Engineer: A helix proline ringed by antibody side chains marks our site on EthD, an ethyl tert-butyl ether degradation protein from the Terrabacteria group. The binder is an Fv, numbered sequentially along each chain.

Target: MHQFIALYRQPDDEAAFMKHYTEVHTPLVQKIPGLQSLQVTRLERNPMGGAPEFFLMAVMTYPDADTFKAAMNSPENAAAGKDLMGFAAGTVTLMTGRTLR

Starting design: VH: EVQLVESGGGLVQPGGSLRLSCAASGFSISTYMIHWVRQAPGKGLEWVASIYARLKKTYYADSVKGRFTISADTSKNTAYLQMNSLRAEDTAVYYCARNGVGFFIFAFDYWGQGTLVTVSS VL: DIQMTQSPSSLSASVGDRVTITCRASQSVFFFFAWYQQKPGKAPKLLIYSSSSLHSGVPSRFSGSRSGTDFTLTISSLQPEDFATYYCQQGLDLPYTFGQGTKVEIK

A model of the two together, with the target as the first chain:
Amino acid sequence: MHQFIALYRQPDDEAAFMKHYTEVHTPLVQKIPGLQSLQVTRLERNPMGGAPEFFLMAVMTYPDADTFKAAMNSPENAAAGKDLMGFAAGTVTLMTGRTLR
Amino acid sequence: EVQLVESGGGLVQPGGSLRLSCAASGFSISTYMIHWVRQAPGKGLEWVASIYARLKKTYYADSVKGRFTISADTSKNTAYLQMNSLRAEDTAVYYCARNGVGFFIFAFDYWGQGTLVTVSS
Amino acid sequence: DIQMTQSPSSLSASVGDRVTITCRASQSVFFFFAWYQQKPGKAPKLLIYSSSSLHSGVPSRFSGSRSGTDFTLTISSLQPEDFATYYCQQGLDLPYTFGQGTKVEIK
């Protein structure tokens, strides 16, 4: 499976960030064609001590390489990306990957 | 090699219909977004419609919604543009093009040579 | 709709000249931006995608850059085959839109 992963550092106003993420960003992501799942995890603890580097992780999963390529080049994906840059440009780190197991 | 070949252009009266074809080779049409872009004589480029056959997604410019229908036959590796209720302002060279390359990137990396549509009384 | 405004509309230059063409988007398009070259009677050819990345087979004399909503295409040393019309394009929002074109002519 192929994944698009977003890691978010702690924003200045977490309540406002989560309101926008839930009410505006999530609906845009859910319109992306070929998206198999969206998993959003609140990251709470660093087990080695101190504050975790990131407070939120979003994992978007696609079933195969061709579907992933299609989705990444879709106008729906572009709309989600535009919104992301509007509220999270300074806090988000993006990566892609594929599952090994 | 990647190729796109348009056909089906011609002269038609206002209110008439034409069907354009875009035959693809060197890649599978089902795994790329295919676009129709037109260019009126002496004018710039105007995006018309797009299809992503694998995802069953189609997109249209407002100027053609309800009149044009984009489709694909993946067994023939061919995209189509059905143009109905044609108007003089639809007169243009119609290109098909493939979307290419990368994440958060939108560019038409290969184009056909175009087919001329003339809508005139 | 996102308007793409090119400048200049046309220019005359000699072989060997440095040529600069600009394109302004009416709002941010981030990296959803491309440059195309079109010669008379031919289809457009992709030169630059993602604002600054050269498409395969494009000579290194072509370069692109972005500053906010302003995009620049530069030809460092103009060659005879570079006399053509150049178009910018945004791919962020529907409808996808092109600039009006810049015609580069021999002086």

Analyst: Every structure here is computed, and each mutation's effect is inferred from those predictions rather than measured. I call binder residues heavy or light; all others belong to the target.

Engineer: Heavy R54 forms a salt bridge with target D64 and rests against D66. Would heavy R54H be worth keeping?

Analyst: No, predicted binding declines. Histidine may suit this acidic spot poorly, but no reliable pose emerges to show why.

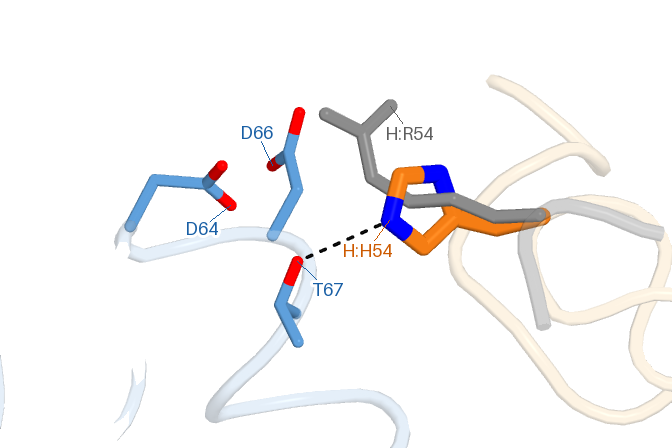
Heavy R54H beside target D64, D66 and T67, with the old side chain gray, the new one orange and the target's residues blue. Here and below, any dashes link polar atoms that lie close in one sampled model; the text follows the consensus of the predictions, so the two can differ.

Engineer: Heavy F103 lies against target F68, M72 and T96, and light L92 against A78 and K82. With heavy F103N and light L92F, would binding stay the same?

Analyst: No, it is predicted to decrease, and the pose is uncertain. Taking a ring off a largely hydrophobic patch is a plausible cost, though either mutation could be responsible.

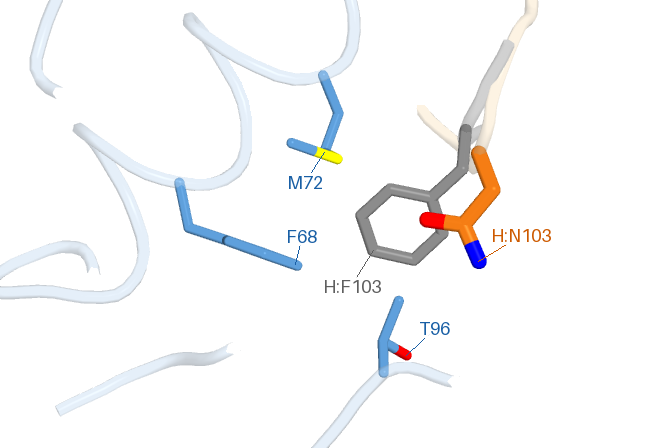
Heavy F103N with target F68, M72 and T96.

Engineer: Does light L92V alone, at that position beside A78 and K82, give the target a stronger partner?

Analyst: Yes, a stronger one in the prediction, and it becomes the best design so far. Valine keeps K82 and lets go of A78, while heavy V101 meets K69 and the heavy G102 backbone hydrogen-bonds to N73. The shorter side chain may let the heavy chain settle closer.

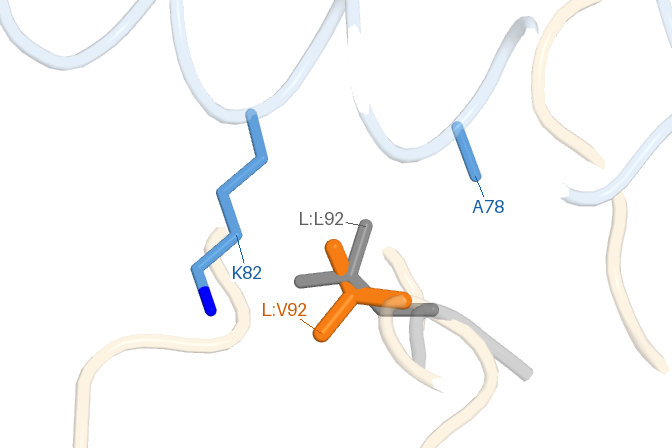
Light L92V with target A78 and K82.

Engineer: Heavy Y32 only grazes target K69. Would adding heavy Y32V be worthwhile?

Analyst: Not especially; modelled binding barely changes, so tyrosine stays. Valine makes no lasting contact, and heavy T31 loses D66. This edge probably contributes little at this stage.

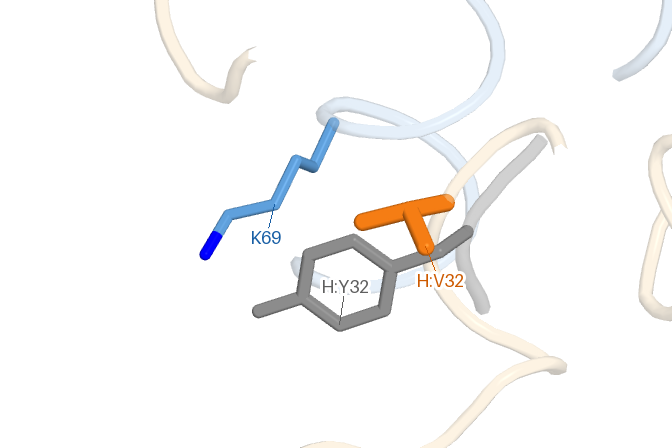
Heavy Y32V with target K69.

Engineer: Heavy L55 touches target P33 and A70, and heavy V101 touches K69. If heavy L55F and V101W were the only differences, would binding hold level?

Analyst: No, it is predicted to rise sharply, and both are carried forward. Phenylalanine adds A71 to the old contacts, and tryptophan adds A70. Heavy R54 gains A70 but loses its D64 bridge, while heavy T31 leaves D66 and heavy K57 leaves P33. Broad rings probably cover the helix's small alanines better, though the credit cannot be divided.

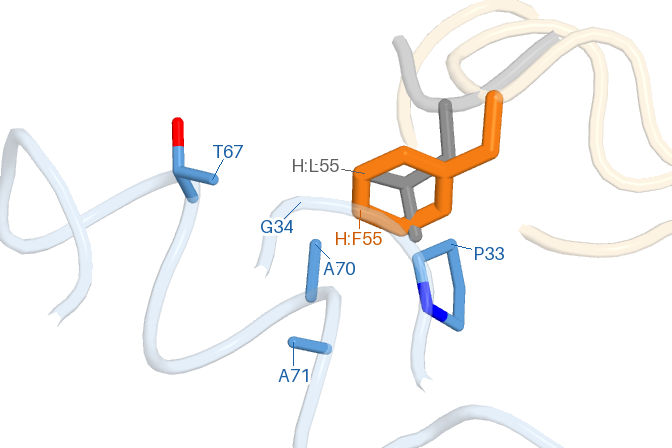
Heavy L55F with target P33, A70 and A71.

Engineer: Heavy R54 now touches target D66 and A70 and hydrogen-bonds to T67, while heavy F106 sits against N73, S74 and A78. Do heavy R54L and F106Y make a stronger partner?

Analyst: No, an equivalent one by prediction, so neither is kept. Leucine only brushes A70. Tyrosine retains the packing and adds hydrogen bonds to N77 and the backbone of M72, S74 and A78. A gain and a loss may cancel, or both may be small.

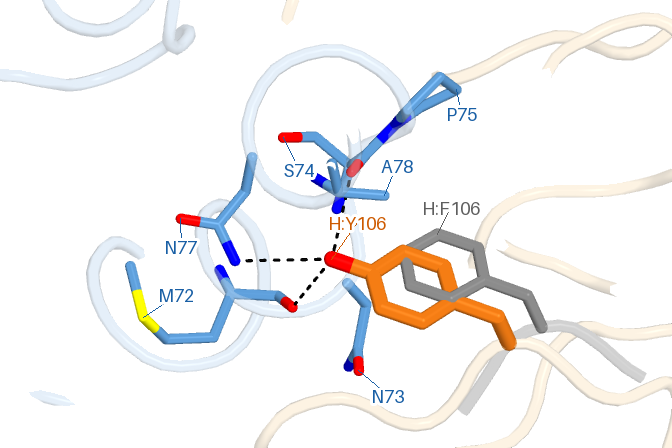
Heavy F106Y with target M72, N73, S74, N77 and A78.

Engineer: Heavy M33 contacts target P75, heavy N99 and G100 skim N73, and heavy F104 contacts F4. Would heavy M33S, N99L, G100E and F104Y be worth adopting together?

Analyst: Yes, computed binding improves, making this the best design so far. Serine gives up P75, but leucine rests on N73, the glutamate's backbone hydrogen-bonds to N73, and tyrosine spans F4 and G81. Heavy T31 and Y32 engage K69, while heavy Y52 and R54 leave A70. A closer fit around N73 and K69 may explain it, but no mutation is isolated.

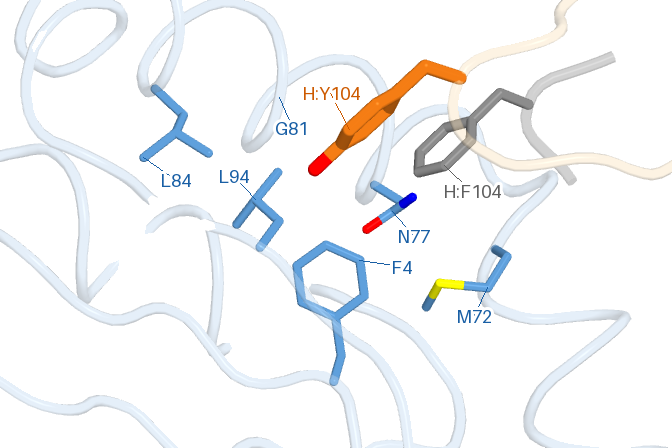
Heavy F104Y with target F4, M72, N77 and G81.

Engineer: With that tyrosine against F4 and G81, would heavy Y104L alone leave binding unchanged?

Analyst: No, it is expected to decrease. Leucine merely grazes M72 and N77, and neighbouring heavy F103 trades F68 and T96 for target L94. The ring probably both fills this space and helps position its neighbour.

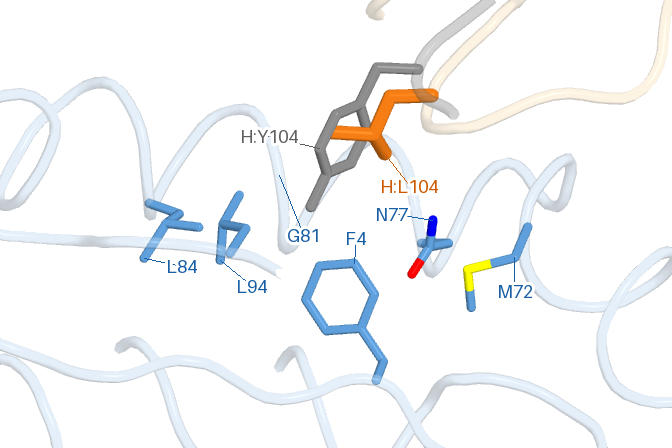
Heavy Y104L with target F4, M72, N77 and G81.

Engineer: Heavy Y32 touches and hydrogen-bonds to target K69, heavy L99 meets N73, heavy Y104 meets F4 and G81, and light F30 covers K82, M85 and G86. Do heavy Y32P, L99F and Y104K with light F30W make a stronger partner?

Analyst: No, a far weaker one, as modelled. Tryptophan keeps the same contacts, but proline and phenylalanine scarcely reach N73, and lysine finds no steady partner. Heavy I105 also loses its backbone bond to N73. Removing both tyrosines is a likely cost, though the mutations are not separated.

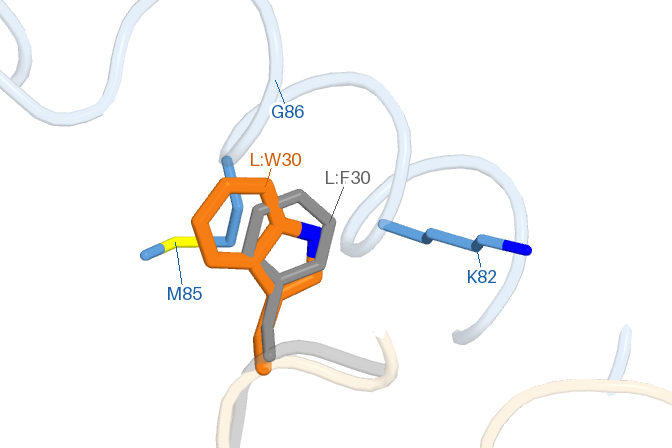
Light F30W with target K82, M85 and G86.

Engineer: Heavy S30 has no stable contact with the target. Would heavy S30R be worth keeping?

Analyst: Not especially; predicted binding hardly moves, and serine stays. Heavy R54 gains a hydrogen bond to T67, but the new arginine engages nothing, probably because it lies outside the interface.

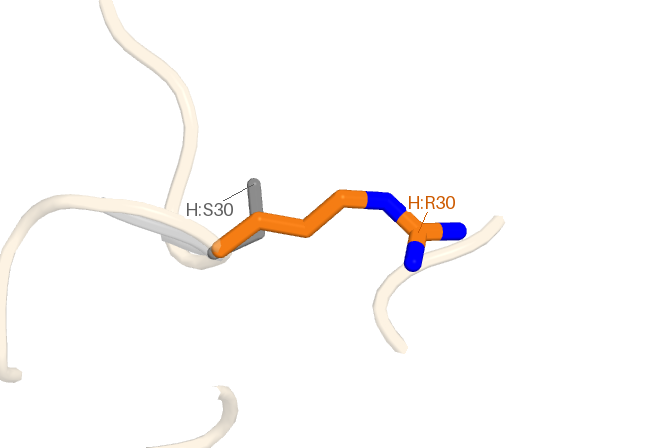
Heavy S30R, with no target residue near enough to draw.

Engineer: Heavy Y52 lies along target N73, S74 and P75 and hydrogen-bonds to the N73 backbone. Heavy R54 pairs with D66 and touches T67, heavy L99 meets N73, and light V92 meets K82. Would binding stay the same with heavy Y52F, R54N and L99H plus light V92T?

Analyst: No, it is predicted to fall steeply. Phenylalanine keeps the packing without the hydrogen bond, and asparagine barely reaches D66, T67 and A70. Histidine touches N73 and bonds to its backbone, while threonine retains K82. The missing hydroxyl and salt bridge may matter, but this step cannot assign blame.

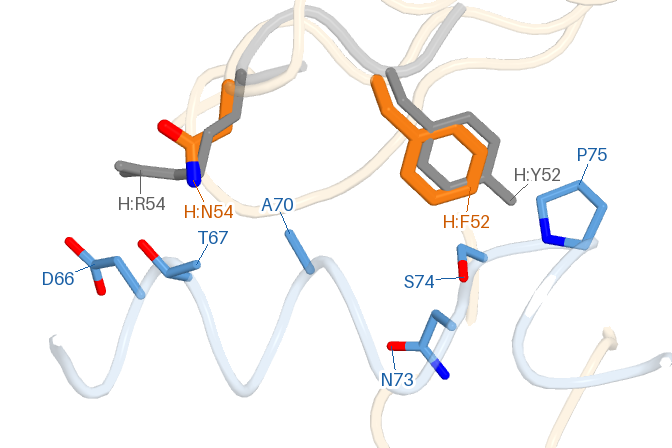
Heavy Y52F and R54N with target D66, T67, N73, S74 and P75.

Engineer: Heavy Y59 rests on target P75 and hydrogen-bonds to E76. Heavy L99 touches N73, heavy G102 skims M72 and N73, and heavy F106 meets N73 and A78. Do heavy Y59G, L99F, G102Y and F106Y give a stronger partner?

Analyst: No, the prediction is a much weaker one. Heavy Y102 reaches F68 and M72, but heavy G59 holds nothing, heavy F99 only brushes N73, and heavy Y106 keeps just A78. Heavy R54 loses its salt bridge, and heavy F55 leaves T67 and A71. Uncovering P75 while crowding the heavy CDR3 loop may shift the binder.

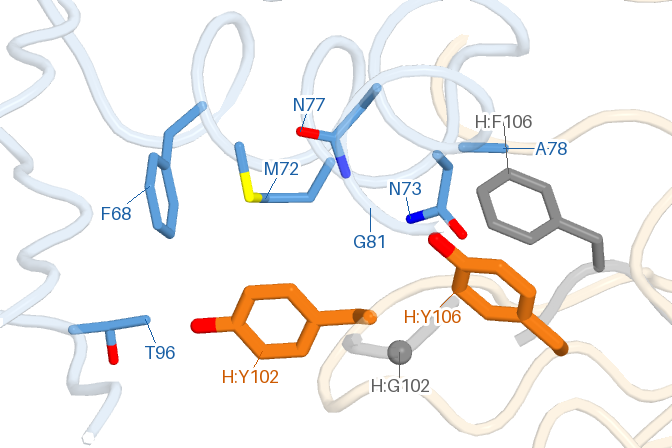
Heavy F106Y and G102Y with target F68, M72, N73 and A78.

Engineer: Heavy F55 covers target P33, G34, T67, A70 and A71, and heavy Y59 holds P75 and E76. Would heavy F55I and Y59V be worth adopting?

Analyst: No, computed binding declines greatly. Isoleucine retains only P33, and valine loses touch with the target. Heavy S33 gains hydrogen bonds to N73, but heavy Y32 and Y52 lose theirs to K69 and N73. These branched side chains seem too short to replace the rings.

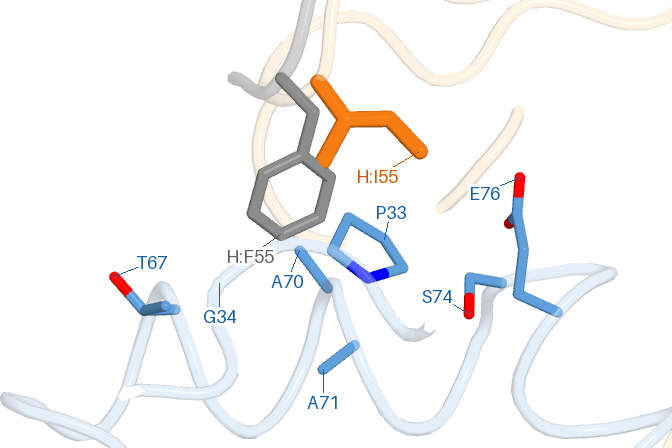
Heavy F55I with target P33, G34, T67, A70 and A71.

Engineer: Heavy F55 covers that same patch, and light F32 sits on target A78 and G81. With heavy F55V and light F32L, would binding remain the same?

Analyst: No, it is expected to drop. Valine keeps only P33 and A70, and leucine just grazes A78. Heavy R54 switches its bridge from D66 to D64. Both smaller side chains probably leave shallow surfaces uncovered, though their shares are unknown.

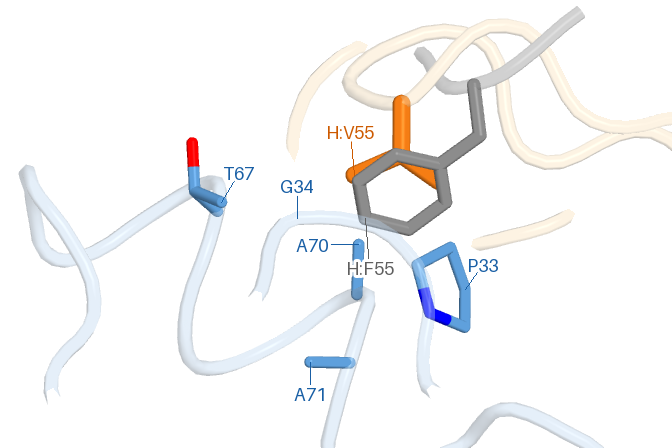
Heavy F55V with target P33, G34, T67, A70 and A71.

Engineer: Heavy Y32 lies against target K69 and hydrogen-bonds to it, and light V92 touches K82. Do heavy Y32D and light V92Y make a stronger partner?

Analyst: No, a far weaker one by prediction. Aspartate forms a salt bridge with K69 and tyrosine still touches K82, but light Q27 and F30 lose K82, and heavy L99 loses N73. Bulk at light 92 may displace its neighbours, and a surface salt bridge may not repay the lost ring.

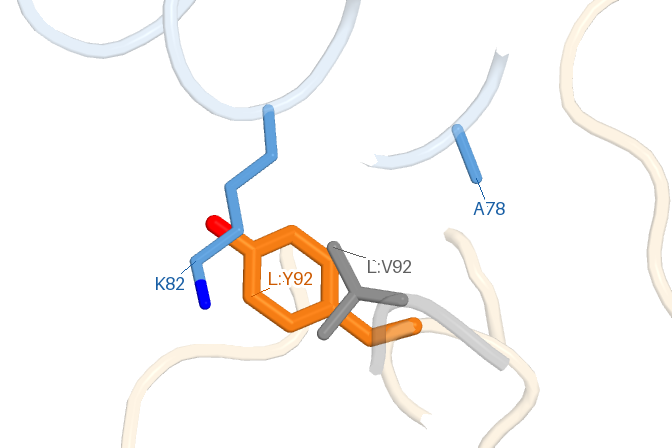
Light V92Y with target A78 and K82.

Engineer: Heavy W101 rests on target K69 and hydrogen-bonds to its backbone. Would heavy W101Y be worth keeping, paired with light V92Y beside K82?

Analyst: No, modelled binding declines sharply. Heavy Y101 touches K69 and M72 without that bond, and light Y92 keeps K82. Heavy I105 loses its bond to N73, light Q27 again loses K82, and light F30 leaves G86. The recurrence casts suspicion on light V92Y, though it never appears alone.

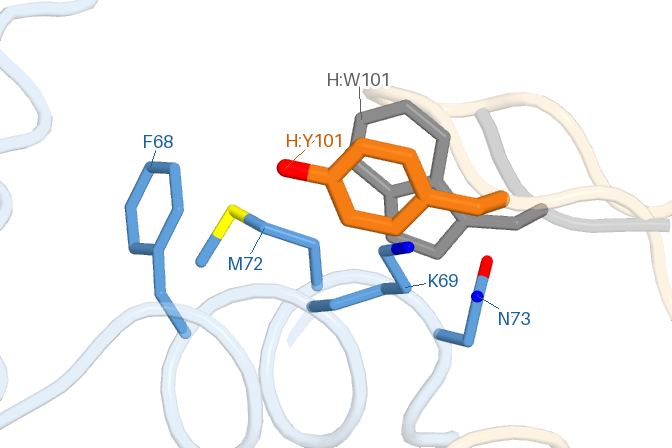
Heavy W101Y with target F68, K69, M72 and N73.

Engineer: Which design comes out best overall?

Analyst: The one combining light V92 with heavy S33, F55, L99, E100, W101 and Y104. It is predicted to bind far better than the start, with a confidently modelled interface.

Final design: VH: EVQLVESGGGLVQPGGSLRLSCAASGFSISTYSIHWVRQAPGKGLEWVASIYARFKKTYYADSVKGRFTISADTSKNTAYLQMNSLRAEDTAVYYCARLEWGFYIFAFDYWGQGTLVTVSS VL: DIQMTQSPSSLSASVGDRVTITCRASQSVFFFFAWYQQKPGKAPKLLIYSSSSLHSGVPSRFSGSRSGTDFTLTISSLQPEDFATYYCQQGVDLPYTFGQGTKVEIK

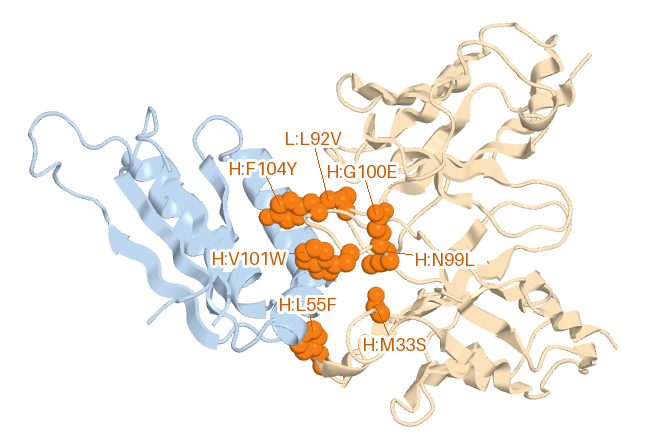
The whole final complex, with the target pale blue, the binder pale orange and side chains that differ from the start as orange spheres.

Engineer: What does this target want from a binder?

Analyst: The predictions favor aromatic rings over its hydrophobic and small residues: heavy F55 between P33 and A70, heavy F103 on F4, F68, M72 and T96, heavy Y104 on F4 and G81, and light F30 and F32 along the helix from A78 to G86. They also favor rings that can hydrogen-bond, with heavy Y32 and W101 at K69, heavy Y52 at N73, and heavy Y59 at P75 and E76.

Target N73 takes packing from heavy L99 and F106 and backbone bonds from heavy E100 and I105. Opposite charges line the rim, with heavy R54 at D66, heavy K57 at E76 and light D93 at K82.

Single mutations give the clearest predicted preferences: valine over leucine at light 92, tyrosine over leucine at heavy 104, and arginine over histidine at heavy 54. The rest depends on modelled contacts and combined mutations. On that evidence, the predictions disfavor shrinking the interface rings, replacing them with polar or charged side chains, and putting a ring at light 92 or heavy 99.